Designing a nanobody against a PncC family amidohydrolase

The target is a PncC family amidohydrolase from Actinomycetes, possibly a single domain of the full protein. All structures and binding effects described here are computed, and none is measured.

The target sequence is: MVPKGAVALDPGRHGRGARRATHSAGSPEVARVLADGARERFGADVGVGITGVAGPGGGTEAKPVGYVCFCVTTADGRVIARDPRLPGGRTDIRERSTDVGMHLLLRAARGA

The starting nanobody is: QVQLQESGGGLVQAGDSLRLSCAASGRTFSIKYTGWFRQAPGKEREFVAGIFWSIGSTHYADFVKGRFTISRDNVKNTVYLQMNSLKPEDTAVYYCAAMTRFYELGNPEDYDYWGQGTQVTVSS

In silico complex, binder last:
């Protein structure tokens, strides 16, 4: 049986309502909550949460523009986190975040 | 470098509660995640519970959900494991471990720093 996956992204790119991404400036905890929420909402086996600072503003010294948190959670209890600094401008960061998120989802769904 | 010191272990009866502490010192600003692991004689070290150091989100192994609670005191840089409804199969040496760069949160090989362990023994 092929595992079902789901991804939750930072709301600023999609223009959706009161997501935490714009006010939280990205954190590993928010990424995990997004991952769990995606699995639950879609009935999936693997969830990926993505949240971070795409810019042009909103960065801090601790969480500069390009700081993006990813978390993968699975129905069997695995939790994998990453928090890289992604290069480029706002559009690059958002596109790279989506690419990384989909890559992590596909790898986790394949089991290996 | 980071130093971790567990305390609070001991001998208790089945059904009792125990609170473990993990005091962190040194470069504690570098800690991103703290996990509790346990190891019974002849078995591999297994994940029990963990907590993110940013806003305190938690994760539990399936076998301990509902009985154990992990928490953190930011002022004291101390992580707690409240263990309720203890069973003889919970008997083990309990270790705290810290991760300073994220990897797989349930995998002991991905943790950078370890305490020396504290023994928990649950008798019938």
């Amino acid at each position: 049986m092929v595992p079902k996956g789901a991804v939750a992204l930072d709301p600023g790119r999609h223009g959706r309502g009161a997501r935490r991404a714009t006010h939280s400036a990205g954190s590993p905890e928010v990424a995990r909550v997004l991952a769990d929420g995606a699995r639950e909402r879609f009935g999936a086996d693997v969830g990926v949460g993505i949240t971070g600072v795409a810019g042009p503003g909103g960065g801090t010294e601790a969480k500069p523009v390009g700081y993006v948190c990813f978390c993968v959670t699975t129905a069997d209890g695995r939790v994998i986190a990453r928090d890289p600094r992604l290069p480029g401008g706002r559009t690059d960061i958002r596109e790279r975040s989506t690419d990384v998120g989909m890559h992590l989802l596909l790898r986790a769904a394949r089991g290996a | 470098q980071v130093q971790l010191q567990e305390s609070g272990g001991g001998l208790v009866q089945a059904g009792d509660s125990l609170r473990l502490s993990c005091a962190a010192s040194g470069r504690t600003f570098s800690i991103k995640y703290t996990g509790w692991f346990r190891q019974a004689p002849g078995k591999e070290r297994e994940f029990v519970a963990g907590i993110f150091w940013s806003i305190g989100s938690t994760h539990y192994a399936d076998f301990v959900k509902g009985r154990f609670t992990i928490s953190r005191d930011n002022v004291k840089n101390t992580v707690y494991l409240q263990m309720n409804s203890l069973k003889p199969e919970d008997t083990a040496v309990y270790y705290c471990a810290a991760m300073t760069r994220f990897y797989e949160l349930g995998n002991p090989e991905d943790y950078d720093y370890w305490g020396q362990g504290t023994q928990v023994t649950v008798s019938s």

The site of interest on the target combines helical residues P28, E29 and R32, a strand running from G77 to R82, and loop residues H23, S27 and D83. Numbering is sequential along each chain and follows no antibody scheme. The nanobody's binding loops are called CDR1, CDR2 and CDR3.

Every change is made in the binder. Each trial builds on the best design so far, the current lead, and is compared with it. We begin with the starting nanobody, which cannot be placed on the target with confidence.

Trial 1 is F52L/G56S, and by the model's reckoning this variant is a weaker binder than the current lead. Both changes lie in CDR2, where leucine replaces an aromatic ring and serine restricts a flexible glycine position. Neither design has a reliable pose, so contacts cannot explain the loss.

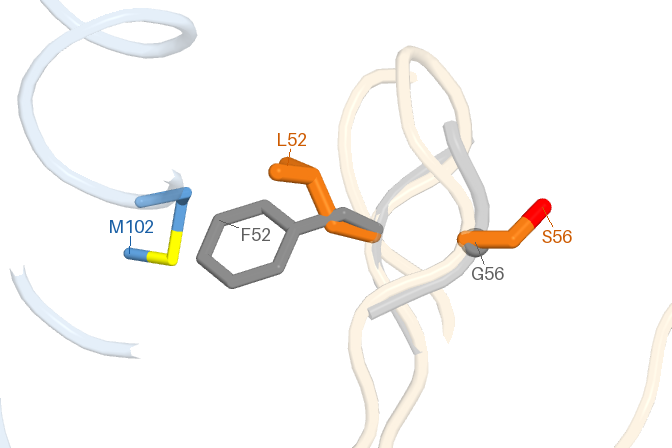
F52L/G56S near target M102, with the old binder laid onto the new pose; old side chains are gray, new ones orange and target residues blue. Here and below, any dashes link polar atoms that lie close in one sampled model; the text follows the consensus of the predictions, so the two can differ.

In trial 2, predicted binding after H59L/L105D is reduced. CDR2 trades a polar ring for a hydrocarbon, while CDR3 trades a hydrocarbon for a negative charge. Burying a charge is costly, but with the placement uncertain we cannot tell whether that happens here.

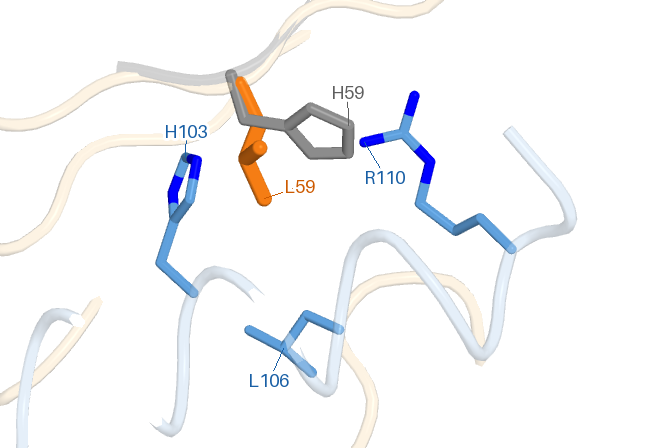
H59L near target H103, L106 and R110, with the old binder laid onto the new pose.

Trial 3, S54Y/Y103K, gives a worse binder in the prediction. CDR2 gains a bulky ring, and CDR3 loses one in exchange for a flexible, positively charged chain. No dependable contacts are available before or after, and both changes are dropped.

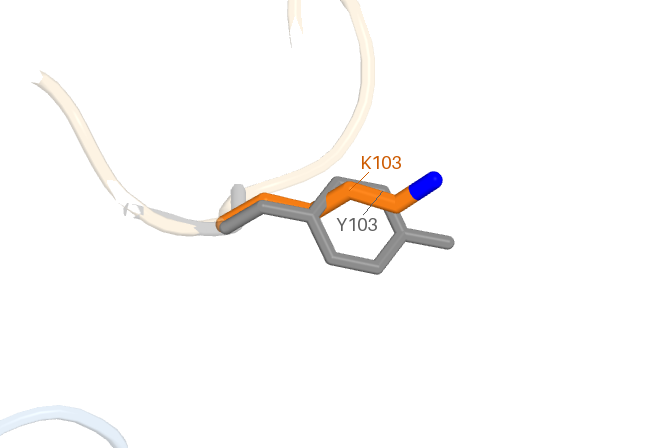
Y103K, with the old binder laid onto the new pose and no target residue close enough to draw.

In trial 4, the expected effect of E104V/L105F on affinity is detrimental. These neighbouring changes remove a charge from CDR3 and add nonpolar surface. Such surface helps when it meets a complementary patch, and the model finds no convincing fit for this variant.

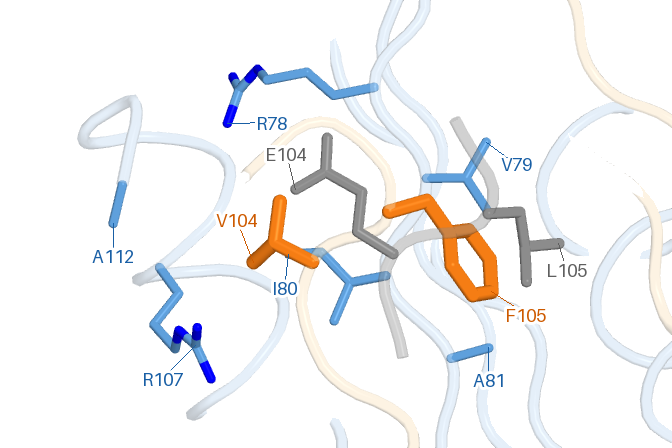
E104V/L105F with target R78, V79, I80 and A81.

Trial 5 makes S57R/L105I, which the model rates a weaker binder than the current lead. Arginine puts a long, charged side chain into CDR2, and isoleucine moves a branch point closer to the CDR3 backbone. The pose stays unresolved, and either change could be responsible.

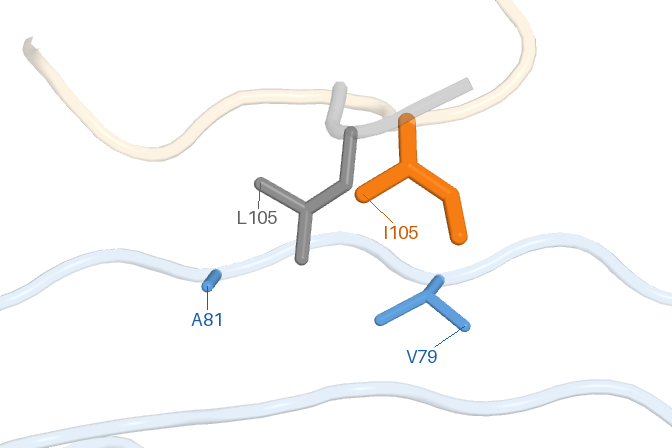
L105I with target V79 and A81.

After F102Y/Y103V in trial 6, computed binding is reduced. One CDR3 ring gains a hydroxyl, while the next is replaced by a short, branched side chain. There is no trustworthy interface to inspect, and the result applies only to the pair.

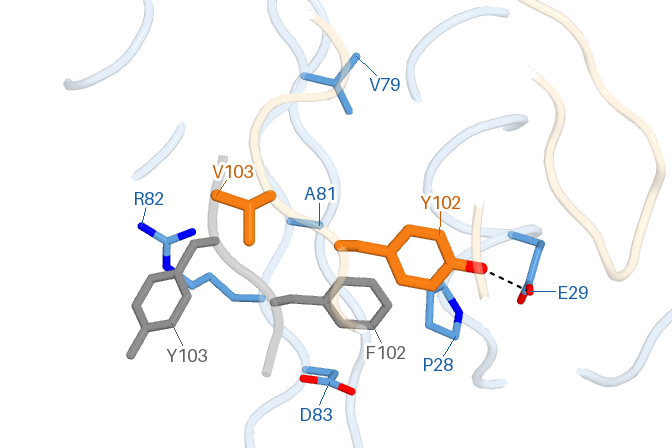
F102Y/Y103V with target P28, A81, R82 and D83.

Trial 7, K32G/S57Y, yields a predicted worse binder. CDR1 loses a positive charge and gains backbone freedom, while a small CDR2 side chain becomes a large aromatic one. With the nanobody still not reliably docked, we cannot name a lost contact or a clash.

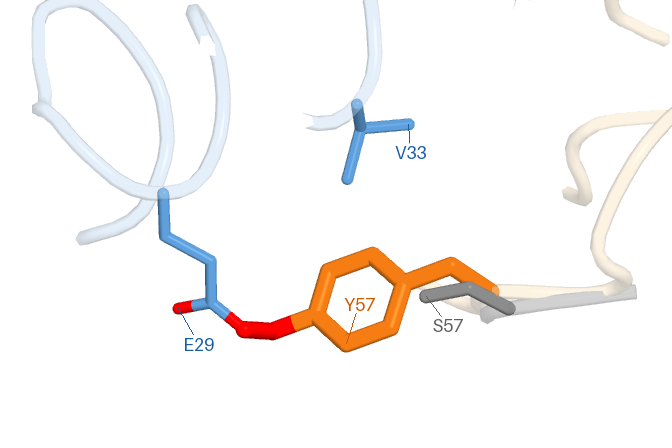
S57Y near target E29 and V33, with the old binder laid onto the new pose.

For S54T/G56R, trial 8, the modelled effect on affinity is harmful. Both changes add bulk to CDR2, and replacing glycine narrows the shapes the loop can adopt. That is a possible cost, though no firm contacts support the inference.

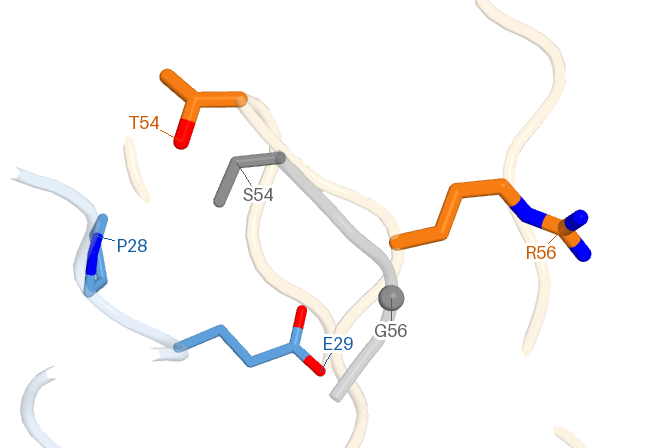
S54T/G56R with target P28 and E29.

Trial 9 combines S54I/T58I/E104D, and the model judges it weaker than the current lead. The isoleucines remove hydroxyls from CDR2, and aspartate keeps a CDR3 charge while shortening its reach. The binding geometry remains uncertain, so the cause is open.

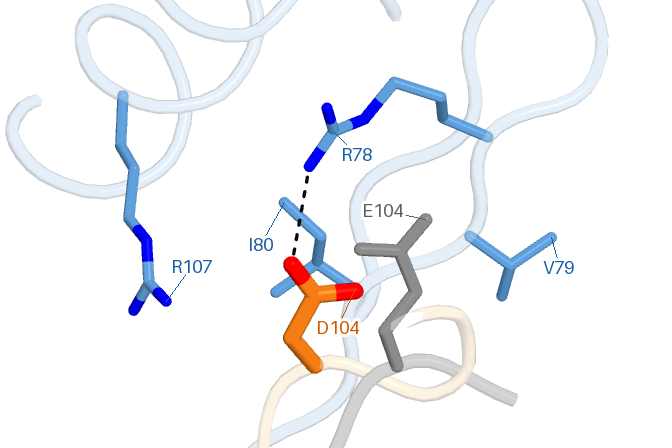
E104D with target R78, V79, I80 and R107.

In trial 10, binding after F52Y/Y103W is predicted to fall. Both positions stay aromatic, with an added hydroxyl in CDR2 and a larger ring system in CDR3. These fairly conservative changes produce no credible pose from which to read a reason.

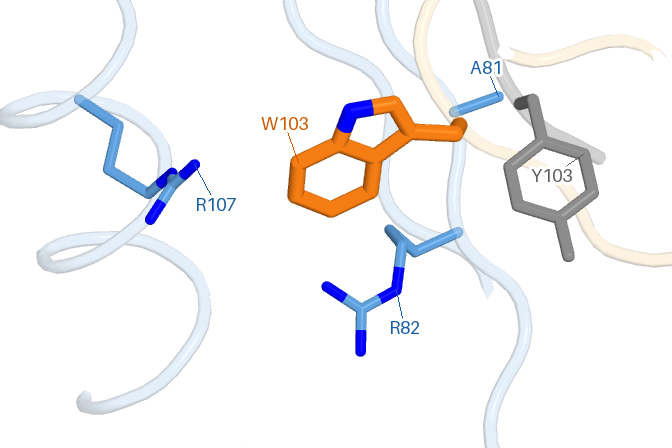
Y103W with target A81, R82 and R107.

Trial 11, F52L/S54L, is computed to give a worse binder. Leucines replace a ring and a small polar side chain in CDR2, again without a settled placement. F52L has now appeared in two losing variants, but each has a second change, so its own effect is unknown.

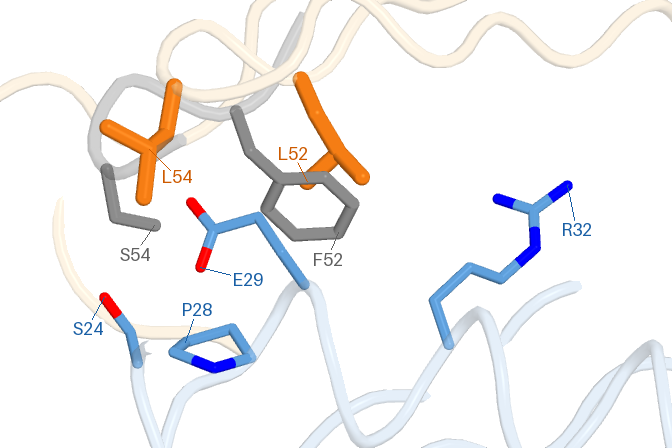
F52L/S54L with target S24, P28, E29 and R32.

In trial 12, the predicted effect of S57T/F102Y on affinity is detrimental. The additions are small, a methyl group in CDR2 and a hydroxyl in CDR3. The complex is too uncertain to explain the result, and the starting nanobody remains the current lead.

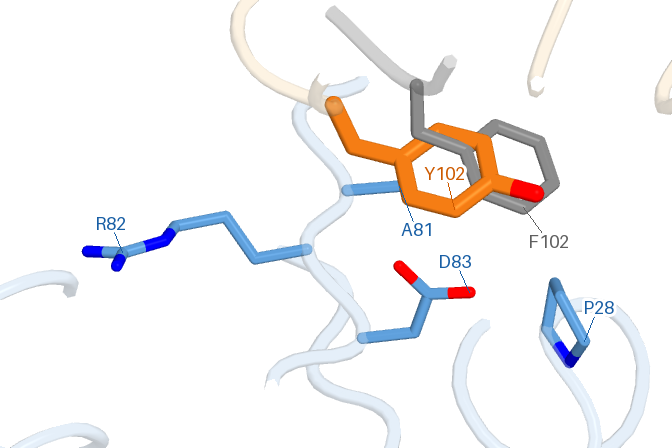
F102Y with target P28, A81, R82 and D83.

Trial 13 is S57G/F102Y, and by the model's reckoning this variant is a far stronger binder than the current lead. Where the starting nanobody has no assignable contacts, this one has a defined interface. The backbone of binder G57 hydrogen bonds to target E29 on the helix. Binder Y102 rests against target P28, A81, R82 and D83, so its broad ring spans helix, strand and loop.

The comparison with trial 12 is instructive. Both variants carry Y102 and differ only in having threonine or glycine at position 57, so tyrosine is not sufficient and position 57 matters greatly. A reasonable inference is that glycine, with no side chain and a wider range of backbone angles, lets CDR2 turn its backbone toward the carboxylate of target E29. This fits the losses of the arginine, tyrosine and threonine variants. Whether the new hydroxyl at position 102 helps is not isolated. Both changes are carried forward in the new lead.

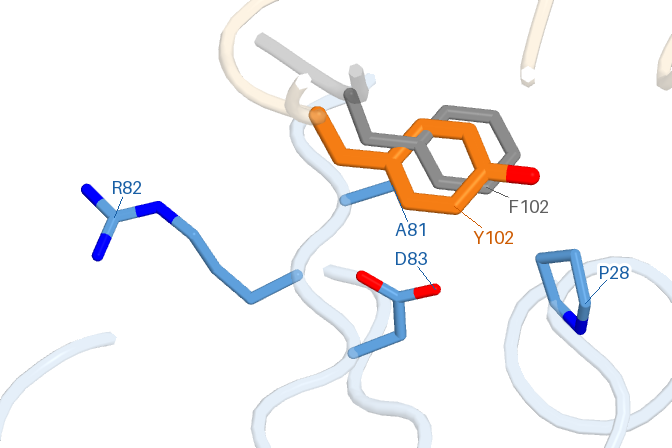
F102Y beside target P28, A81, R82 and D83.

In trial 14, predicted binding after F52L/G56Q/Y102H is sharply reduced. In the current lead, binder F52 lies against target P28 and E29, the backbone of binder G56 hydrogen bonds to E29, and binder Y102 covers the patch between target P28 and D83. The variant can no longer be placed reliably. Leucine and histidine offer less surface than the rings they replace, and glutamine may disfavor the turn that glycine allows. Any of these could contribute, and none is kept.

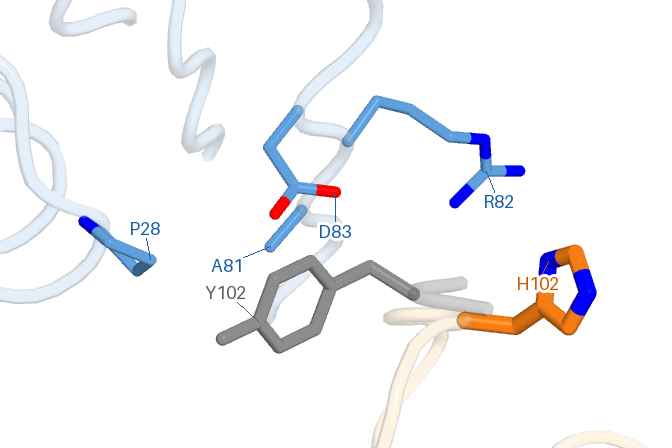
Y102H with target P28, A81, R82 and D83.

Trial 15, S54K/Y103I/L105H, gives a far worse binder in the model. In the current lead, binder S54 touches target P28 and hydrogen bonds to E29. Binder Y103 and L105 make backbone-to-backbone hydrogen bonds with target A81 and V79 respectively, much as neighbouring strands do in a sheet. Y103 also leans on target R82, and L105 on V79.

The variant loses this defined pose. Lysine might look attractive near a glutamate, but it probably cannot reproduce the close fit of a serine. Histidine is likewise a more polar partner for target V79 than leucine is. These are inferences, and the isoleucine may share the blame.

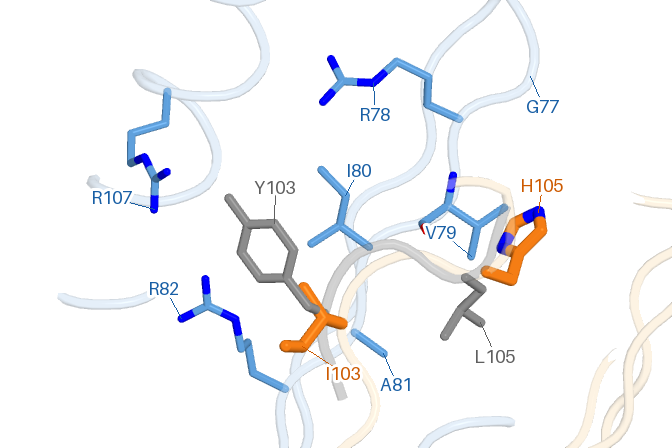
Y103I/L105H with target V79, I80, A81 and R82, the variant laid onto the earlier design's pose.

For Y103S/L105Y, trial 16, the expected effect on affinity is strongly detrimental. Both binder positions pair with the target strand in the current lead, and the variant has no dependable placement. Backbone hydrogen bonds still depend on side chains that let the chains approach. Tyrosine may be too large where leucine meets target V79, or serine may leave the loop less well organized. The current lead stands.

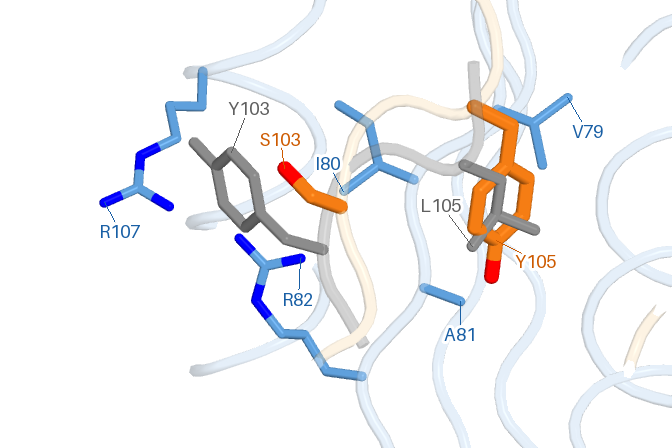
Y103S/L105Y with target V79, I80, A81 and R82.

Trial 17 makes G57I/T58D/L105H, which the model rates far weaker than the current lead. Beforehand, binder G57 bonds through its backbone to target E29, binder T58 only grazes target R32, and binder L105 sits against target V79. Afterward, the pose is uncertain. Aspartate could in principle pair with R32, but no net benefit appears. A branched isoleucine at position 57 conflicts with the apparent preference for glycine, and L105H again accompanies a large loss, although neither is tested alone.

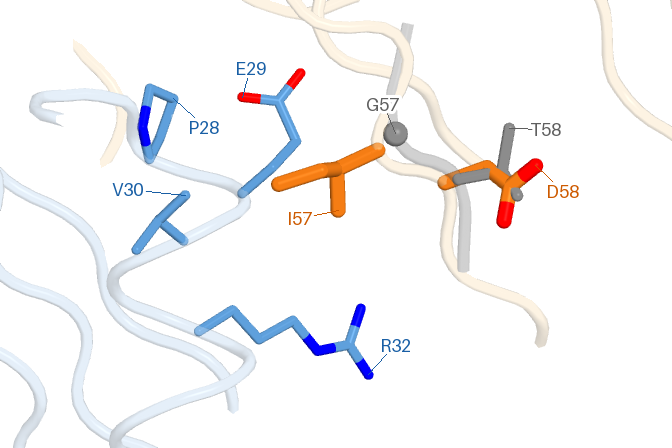
G57I/T58D with target P28, E29, V30 and R32, the variant laid onto the earlier design's pose.

In trial 18, predicted binding after R101K/Y103A/E109D is improved. All three changes lie in CDR3. Binder positions 101 and 109 keep their charges and make no lasting contact with the target before or after. Binder A103 retains the backbone hydrogen bond with target A81 but gives up the packing of tyrosine against target R82.

The ring at position 103 is therefore dispensable in this combination, though the contacts at the changed positions do not explain the gain. Alanine may ease the fit along the strand, or the other changes may adjust the loop's shape. Small size is no guarantee, since the variant with serine here loses in trial 16. All three changes pass into the new lead.

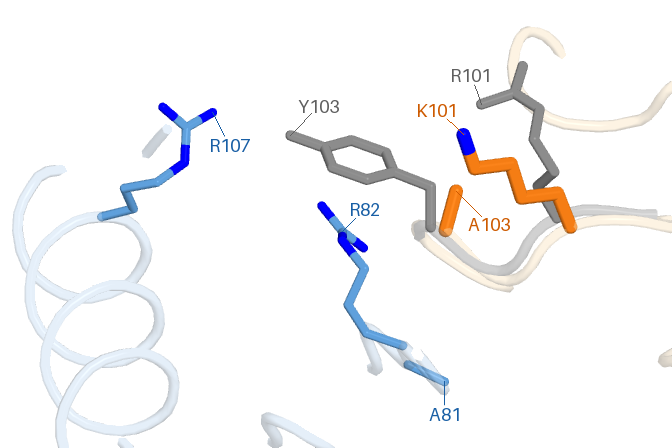
R101K/Y103A with target A81, R82 and R107.

Trial 19, K101P/Y102F/A103E, yields a much worse binder in the prediction. In the current lead, binder K101 has no persistent target partner, Y102 packs across the site and A103 pairs with the backbone of target A81. The variant has no secure pose. Proline can reshape a loop without touching the target, phenylalanine removes the tyrosine hydroxyl, and glutamate adds length and charge at the strand pairing. The trial cannot separate these effects, and all three changes are discarded.

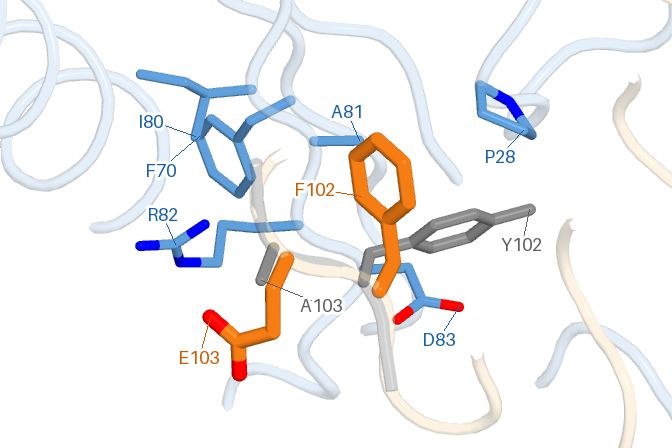
Y102F/A103E with target P28, A81, R82 and D83, the variant laid onto the earlier design's pose.

The best design overall is that of trial 18, which carries S57G/R101K/F102Y/Y103A/E109D. It is predicted to bind far better than the starting nanobody, and its interface is modelled with moderate confidence.

Its sequence is: QVQLQESGGGLVQAGDSLRLSCAASGRTFSIKYTGWFRQAPGKEREFVAGIFWSIGGTHYADFVKGRFTISRDNVKNTVYLQMNSLKPEDTAVYYCAAMTKYAELGNPDDYDYWGQGTQVTVSS

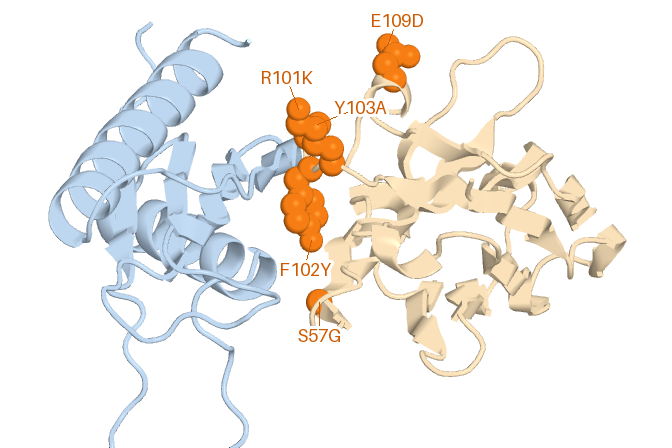
The whole final complex, with the target pale blue, the binder pale orange and the side chains that differ from the start as orange spheres.

What this target wants from a binder, according to the predictions, is a close backbone fit at both its helix and its strand. At the helix, target E29 takes hydrogen bonds from binder S54 and from the backbones of I55, G56 and G57. Binder F52 packs against target P28 and E29, the backbone of binder T58 bonds to target R32, and binder H59 lies against target R32 and V79. The best-supported preference is glycine at position 57. The favored design also keeps an aromatic ring at 52, a small hydrogen-bonding side chain at 54 and glycine at 56, though these are varied only alongside other changes.

Along the strand, the predictions favor tyrosine at binder position 102 to bridge toward the helix, followed by backbone pairing through positions 103 and 105. Alanine is enough at 103, and leucine at 105 suits the nonpolar side chain of target V79. Complementary charges flank this pairing: binder E104 forms a salt bridge with target R78 while packing against I80, and binder K32 in CDR1 forms one with target D83.

The predictions disfavor combinations that add bulk to the CDR2 turn, shrink the rings at 52 and 102, replace the leucine at 105 or put proline just ahead of the paired segment of CDR3. They favor side chains that leave the binder's backbone free to reach target E29, V79 and A81.